A nanobody against small nuclear ribonucleoprotein E, one substitution at a time

The starting design is a nanobody, a single antibody domain, that sits across a helix and the neighboring strands and loops of eukaryotic small nuclear ribonucleoprotein E. All structures and effects described here are predicted, and none rests on measured binding data.

Target sequence: MSSHKATGKKSMLPPINLIFKYLQQQSPVTIWLYEQTQSRIQGKIRGFDEFMNIVIDDAVEISTKDGSKEELGRILLKGDNITLISSLDV

Starting nanobody sequence: QVQLVESGGGLVQAGGSLRLSCVVSGSISNVIQMGWYRQAPGKQRELVAAILSSGRTAYVDSVKGRFTISKDNAKKTVYLQMNSLKPEDTADYFCNLISYGDTIKEVWGQGTQVTVSS

Modelled complex:
């Protein structure tokens, strides 16, 4: 069997230690979504799985156009929609 | 409805071992994460170890190499094996479960006290 492009996705697990550190520290994070480039999500990670499905507490949707905010509370973000996760304080 | 019941806490000398158990009752579908948290008097509850639905595990630095989280799906039980215990491990230990389905659910147990004497 050739170990070409298709097999790499299944073996690429999320960086569990980084996500775990955000969870442990209750660090605010910013999450960027593939098909909603006009907004981003900020909140605190509450739990996650190996497919990057992530429960976010105190979630806020922030418009990238004008900075307006919508409080979402506790949400689940499906991993296939997540582009990037970063810490707010660095 | 889902309930978590912890057991296995107690008094142990420094350097000793304890094994905590968390029995899950009720329907448990779409669990994304289970974990153990602890809370010492006057301190905030902190995550100690997590286990994902796949069986992958993660630990805070202070317990790596000493604590092991594991699960037995047939018994609906999650364990925390605590070795080389230190007085600073003294706390109430809580089992936690996060799942989703129609709604996101987070469930806590009532806790089990661990006291490590020097």
């Amino acid at each position: 069997m050739s170990s070409h492009k298709a097999t790499g996705k299944k073996s690429m697990l999320p960086p569990i230690n980084l996500i775990f550190k955000y969870l442990q520290q209750q660090s605010p994070v910013t999450i960027w979504l593939y098909e909603q480039t006009q907004s981003r999500i900020q909140g605190k990670i509450r739990g996650f799985d190996e497919f990057m499905n992530i429960v976010i507490d105190d979630a806020v949707e922030i418009s990238t156009k004008d900075g307006s905010k919508e409080e979402l509370g506790r949400i689940l973000l499906k991993g296939d929609n997540i582009t990037l996760i970063s810490s707010l304080d660095v | 409805q889902v309930q978590l019941v912890e057991s296995g806490g107690g008094l142990v000398q420094a350097g000793g071992s304890l094994r905590l158990s968390c029995v899950v009752s009720g329907s448990i579908s779409n669990v994304i994460q289970m974990g153990w948290y602890r809370q010492a008097p006057g301190k905030q509850r902190e995550l100690v170890a997590a286990i994902l639905s796949s069986g992958r595990t993660a630990y805070v630095d202070s317990v790596k190499g000493r604590f092991t989280i594991s699960k037995d799906n047939a018994k609906k039980t999650v364990y925390l094996q605590m070795n080389s215990l230190k007085p600073e491990d003294t706390a109430d230990y809580f089992c936690n479960l996060i799942s989703y389905g129609d709604t996101i659910k987070e469930v806590w147990g009532q806790g089990t006290q661990v006291t490590v004497s020097s």

Residues are numbered sequentially along each chain, without an antibody numbering scheme. The binder's framework and CDR2 loop cover the target's helix at Ile16, Phe20, Leu23 and Gln24, and CDR2 continues toward Glu50. CDR1 rests against the target's Phe48 and Asp49, while CDR3 lies over its Arg46, Val55, Arg74, Ile75, Leu76 and Lys78. Each variant is compared with the template, the best design so far, which at first is the starting design.

The first variant changes isoleucine 104 to arginine. In the template, this CDR3 residue packs against the target's Val55, Arg74, Ile75 and Leu76. The variant is predicted to underperform the template by a wide margin. It cannot be placed on the target with confidence, so its contacts are unknown. A positive charge is probably a poor match for a largely hydrophobic patch bordered by an arginine.

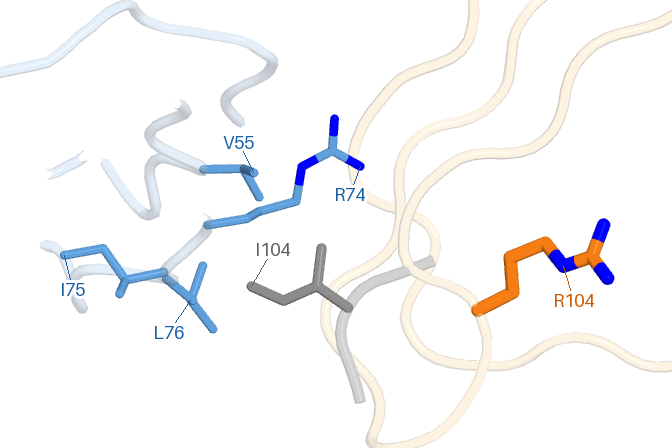
Isoleucine 104 to arginine, overlaid on the template's pose near the target's Val55, Arg74, Ile75 and Leu76, with the old side chain gray, the new one orange and target residues blue. Dashes in these pictures mark polar contacts in a single prediction; the text follows the consensus of the predictions, so the two can differ.

Changing isoleucine 104 to tryptophan puts a large aromatic side chain at the same patch. With this substitution, the modelled binder appears to hold the target less tightly. Again no reliable pose emerges. Tryptophan is hydrophobic, but its broad, rigid rings may not fit where a compact, branched side chain does.

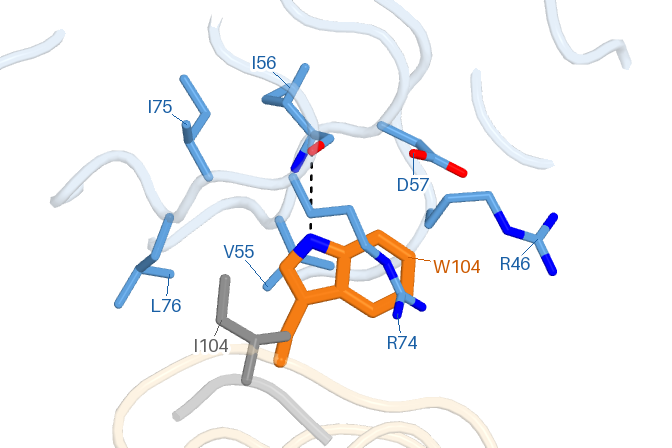
Isoleucine 104 to tryptophan, with target residues including Val55, Arg74, Ile75 and Leu76.

Next comes glutamate 106 to aspartate, also in CDR3. The glutamate forms salt bridges with the target's Arg46 and Arg74 and packs against Arg46. The prediction is that this variant is probably tighter than the template. Aspartate keeps the salt bridges and packs against Arg74 instead. Nearby, the binder's Asn96 gains a hydrogen bond to Arg46, and its Ile98 reaches the target's Val55. Carrying the same charge on a shorter side chain may let CDR3 settle closer. The Asp106 variant becomes the template.

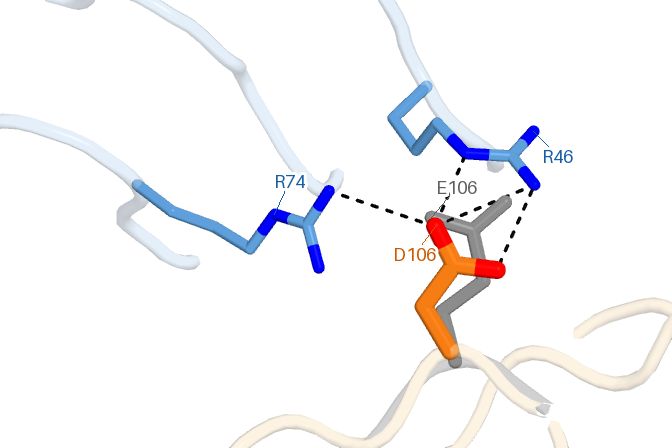
Glutamate 106 to aspartate, with the target's Arg46 and Arg74.

Changing aspartate 106 to lysine reverses the charge that pairs with the target's Arg46 and Arg74. Compared with the template, this produces much looser predicted binding. The complex has no dependable pose, but the likely cause is simple: lysine cannot form salt bridges with arginines and would be repelled by them.

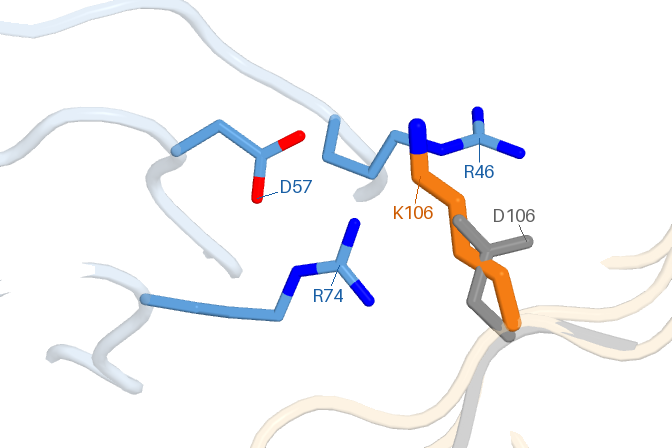
Aspartate 106 to lysine, overlaid on the template's pose near the target's Arg46, Asp57 and Arg74.

Another variant changes isoleucine 104 to phenylalanine, at the target's patch of Val55, Arg74, Ile75 and Leu76. It is predicted to engage the target less strongly than the template does. The ring touches Val55 and Arg74 but misses Ile75 and Leu76. The binder's Ile98 also loses Val55, and its Tyr100 loses a hydrogen bond to the target's Lys78. A flat ring seems unable to follow this surface as isoleucine does.

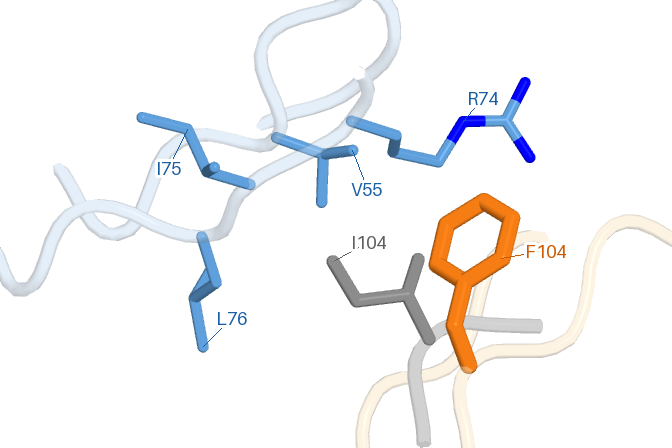
Isoleucine 104 to phenylalanine, with the target's Val55, Arg74, Ile75 and Leu76.

Changing isoleucine 104 to asparagine presents that patch with a small polar side chain. Its predicted standing is far below the template's. Asparagine only grazes the target's Arg74. Although the binder's Ile32 picks up the target's Val55, Asp106 stops packing against Arg74 and the Tyr100 hydrogen bond disappears. Compactness alone is apparently insufficient, since an amide makes a poor cover for hydrophobic residues.

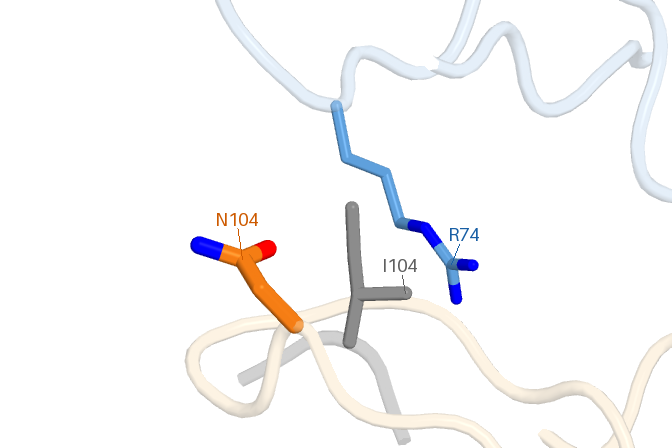
Isoleucine 104 to asparagine, with the template overlaid on the variant's pose near the target's Arg74.

The next substitution is tyrosine 100 to aspartate. This CDR3 tyrosine packs against the target's Leu76 and hydrogen bonds to its Lys78. With aspartate, the binder is predicted to bind about as tightly as before. The new residue still touches Leu76 but makes no bond to Lys78, which suggests that neither the ring nor that hydrogen bond is essential. The template keeps its tyrosine.

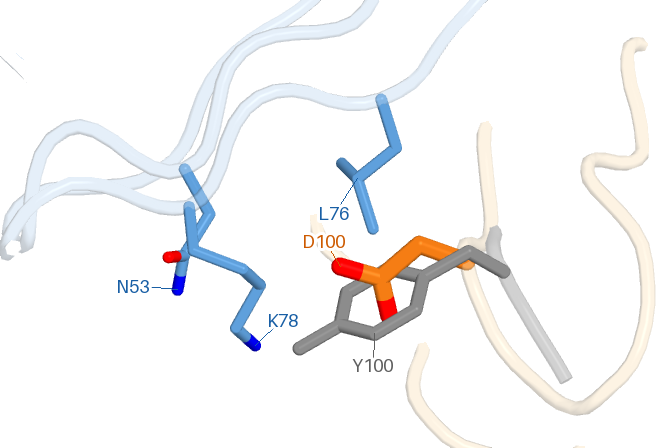
Tyrosine 100 to aspartate, with the target's Asn53, Leu76 and Lys78.

In CDR2, a variant changes alanine 58 to leucine. The alanine's methyl group rests against Phe20 on the target's helix. By prediction, this variant is probably a tighter binder than the template. Leucine keeps Phe20 and extends to the target's Ile16 and Phe48, while the binder's Ala50 eases away from Phe20. The larger side chain likely buries hydrophobic surface between helix and strand that alanine cannot reach. Leu58 joins Asp106 in the template.

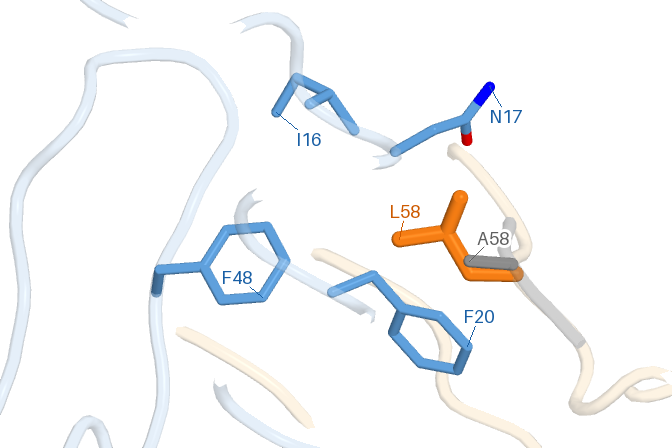
Alanine 58 to leucine, with the target's Ile16, Asn17, Phe20 and Phe48.

Changing alanine 50 to serine adds a hydroxyl to a CDR2 residue that now only brushes the target's Phe20. Set against the template, it produces roughly equivalent predicted binding. Serine packs against Phe20, and the binder's Gln33 gains contact with the target's Gly47, but these additions seem to contribute little. Alanine stays.

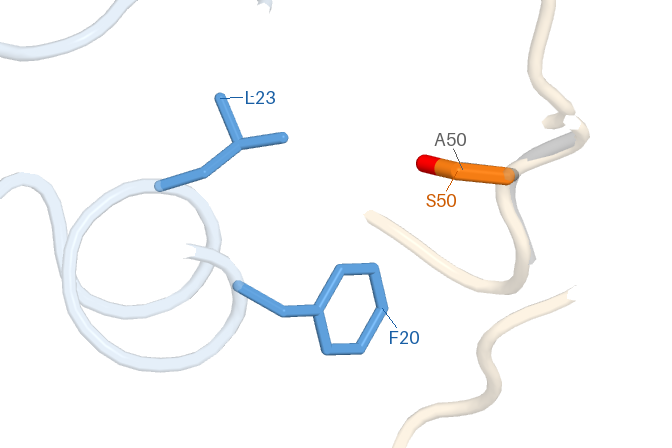
Alanine 50 to serine, with the target's Phe20 and Leu23.

Back in CDR3, a variant changes isoleucine 98 to tryptophan. The isoleucine packs against the target's Arg46 and Val55. The variant is expected to engage the target far less strongly than the template does. Tryptophan keeps those neighbors, adds the target's Gly47 and Arg74, and hydrogen bonds to the backbone of Arg46, while the binder's Ala50 regains Phe20. However, the binder's Tyr37 and Asn96 lose their hydrogen bonds to Arg46, and Tyr100 loses its bond to Lys78. The bulky ring probably disturbs the arrangement around Arg46, showing how a residue can touch more of the target and still make a poorer design.

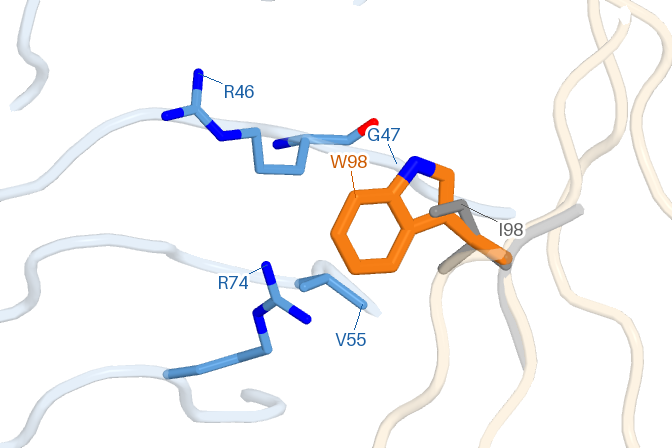
Isoleucine 98 to tryptophan, with the target's Arg46, Gly47, Val55 and Arg74.

Changing isoleucine 98 to glutamine places a flexible polar side chain at the same spot by the target's Arg46 and Val55. It is predicted to underperform the template. Glutamine keeps Arg46 but lets go of Val55. The binder's Tyr37, Asn96 and Tyr100 lose the same hydrogen bonds as with tryptophan, and new packing by its Gln33 and Ala50 does not compensate. Together, these variants suggest that isoleucine both covers Val55 and leaves Arg46 well placed for its partners.

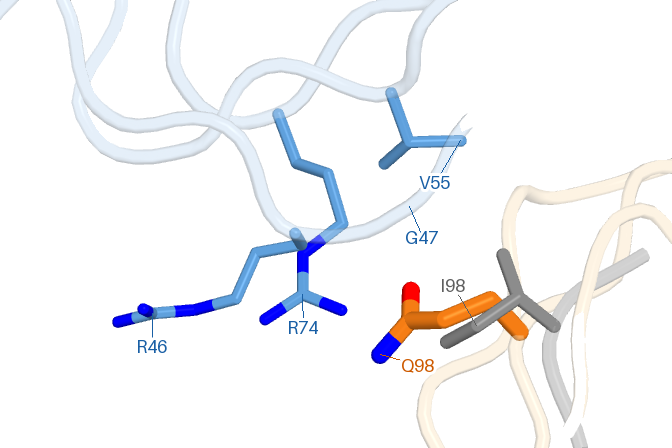
Isoleucine 98 to glutamine, with the target's Arg46, Gly47, Val55 and Arg74.

The following variant changes isoleucine 104 to tyrosine, where the template still touches the target's Val55, Arg74, Ile75 and Leu76. With tyrosine, the binder appears in the model to bind less tightly. This ring also reaches only Val55 and Arg74. The binder's Tyr100 gains Val55 and gives up Lys78, Ile98 loses Val55, and Asp106 no longer packs against Arg74. A hydroxyl does not seem to remedy the awkward fit of a ring here.

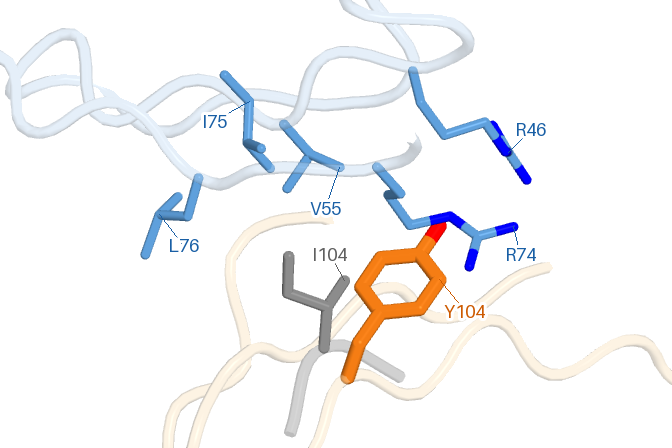
Isoleucine 104 to tyrosine, with the target's Arg46, Val55, Arg74, Ile75 and Leu76.

The substitution of isoleucine 104 to phenylalanine returns at that same patch, now in a template carrying Leu58. The prediction is that it is probably looser than the template. As before, the ring misses the target's Ile75 and Leu76, Ile98 loses Val55, and Tyr100 loses Lys78, although the binder's Ala50 regains Phe20. The mismatch appears to be local to CDR3 and unrelieved by better packing in CDR2.

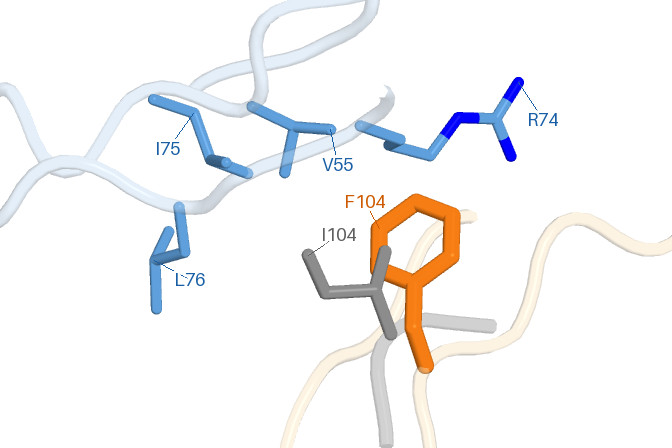
Isoleucine 104 to phenylalanine in the Leu58 template, with the target's Val55, Arg74, Ile75 and Leu76.

Changing leucine 52 to arginine alters a CDR2 residue that lies against the target's Phe48, Asp49 and Glu50. Relative to the template, it produces far looser predicted binding. Arginine retains only its packing with Asp49 and forms no salt bridge with either acidic residue. Despite the negative charges nearby, this position probably needs a hydrophobic side chain that fits against Phe48.

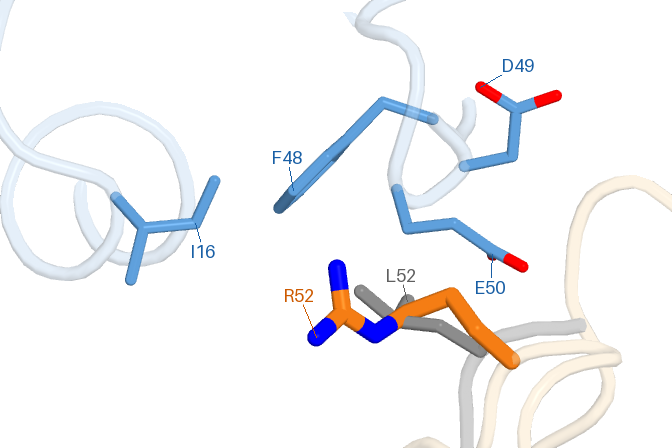
Leucine 52 to arginine, with the target's Ile16, Phe48, Asp49 and Glu50.

Further along CDR2, a variant changes serine 54 to arginine. The serine touches the target's Glu50 and hydrogen bonds to it. This variant is predicted to engage the target more strongly than the template does. Arg54 packs against the target's Glu50 and Phe51 and bonds to Glu50 through its own backbone. The backbones of the binder's Ser53, Gly55 and Arg56 now hydrogen bond to Glu50 as well. No salt bridge appears, so the gain likely comes from the loop cradling the glutamate and the long side chain reaching Phe51. Arg54 is carried forward in the template.

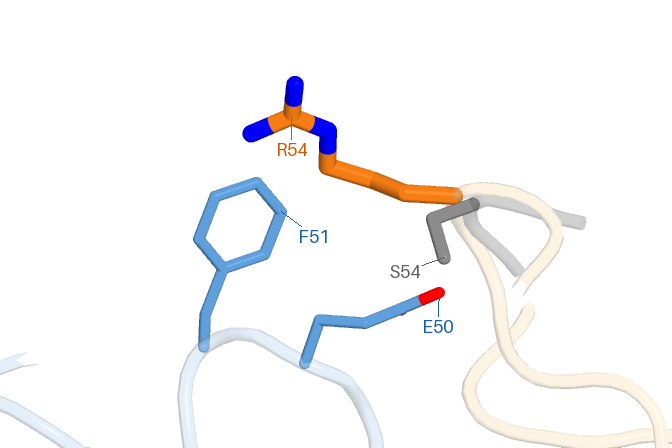
Serine 54 to arginine, with the target's Glu50 and Phe51.

In CDR1, changing glutamine 33 to methionine replaces a residue that hydrogen bonds to the backbone of the target's Phe48. In predicted binding, the variant roughly matches the template. Methionine gives up that bond and packs against the target's Leu23 and Gly47, in what may be an even trade. The glutamine is retained.

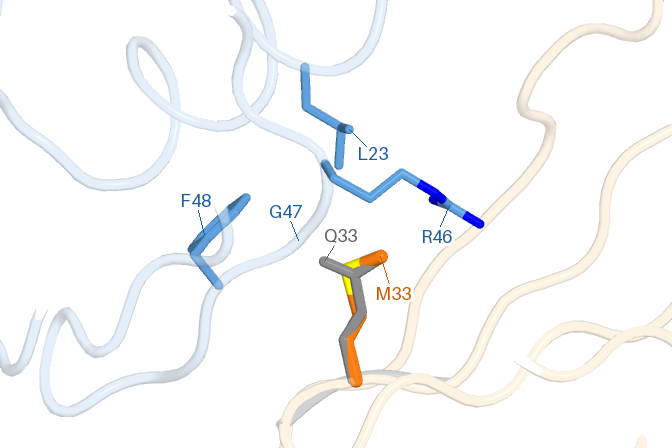
Glutamine 33 to methionine, with the target's Leu23, Arg46, Gly47 and Phe48.

Next door is the substitution of isoleucine 32 to leucine, at a residue that packs against the target's Phe48 and Asp49. With leucine, the modelled binder appears to bind about as tightly. It keeps those contacts and adds the target's Gly47 and Asn53, while the binder's Tyr100 loses its bond to Lys78. Either hydrophobic shape seems acceptable, and the template is unchanged.

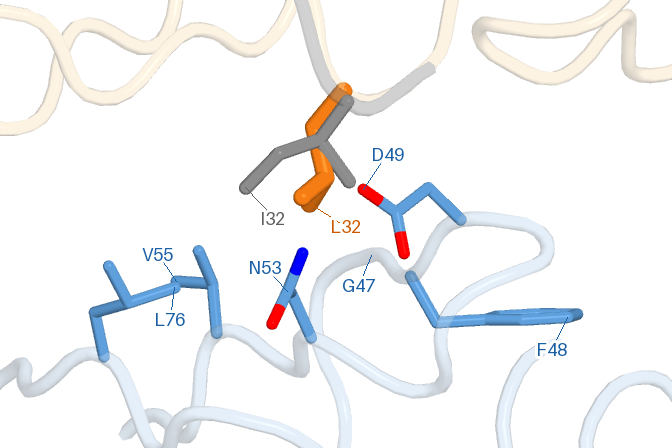
Isoleucine 32 to leucine, with target residues including Gly47, Phe48, Asp49 and Asn53.

Changing serine 99 to alanine removes a hydroxyl from a CDR3 residue that has no persistent contact with the target. By prediction, the variant is probably indistinguishable from the template. Alanine makes no lasting contact either, and although the binder's Gln33 now touches the target's Gly47, the interface seems largely indifferent. Serine remains.

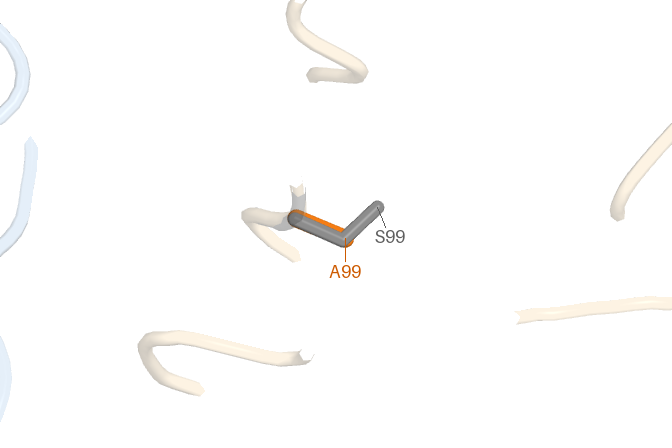
Serine 99 to alanine, with no target residue close enough to be drawn.

The best design overall combines glutamate 106 to aspartate, alanine 58 to leucine and serine 54 to arginine. Its interface is modelled with confidence, and it is predicted to bind far better than the starting design.

Final nanobody sequence: QVQLVESGGGLVQAGGSLRLSCVVSGSISNVIQMGWYRQAPGKQRELVAAILSRGRTLYVDSVKGRFTISKDNAKKTVYLQMNSLKPEDTADYFCNLISYGDTIKDVWGQGTQVTVSS

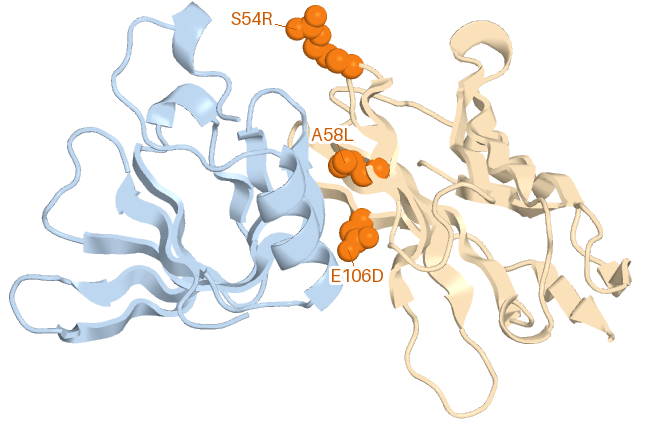
The whole final complex, with the target pale blue, the binder pale orange and the side chains that differ from the start as orange spheres.

Against this target, the predictions favor a negative charge at binder position 106, with aspartate ahead of glutamate, to pair with the target's Arg46 and Arg74. They favor isoleucine at binder positions 98 and 104, covering the target's Val55, Ile75 and Leu76 while leaving the binder's Tyr37 and Asn96 bonded to Arg46. In CDR2, they favor leucine at 58 against the target's Ile16, Phe20 and Phe48, leucine at 52 against Phe48, and arginine at 54, where it reaches Phe51 as the loop's backbone gathers around Glu50. Binder positions 32, 33, 50, 99 and 100 tolerate the substitutions tried, without a clear gain. The predictions argue against aromatic or polar replacements at 98 and 104, and against a positive charge at 52, 104 or 106.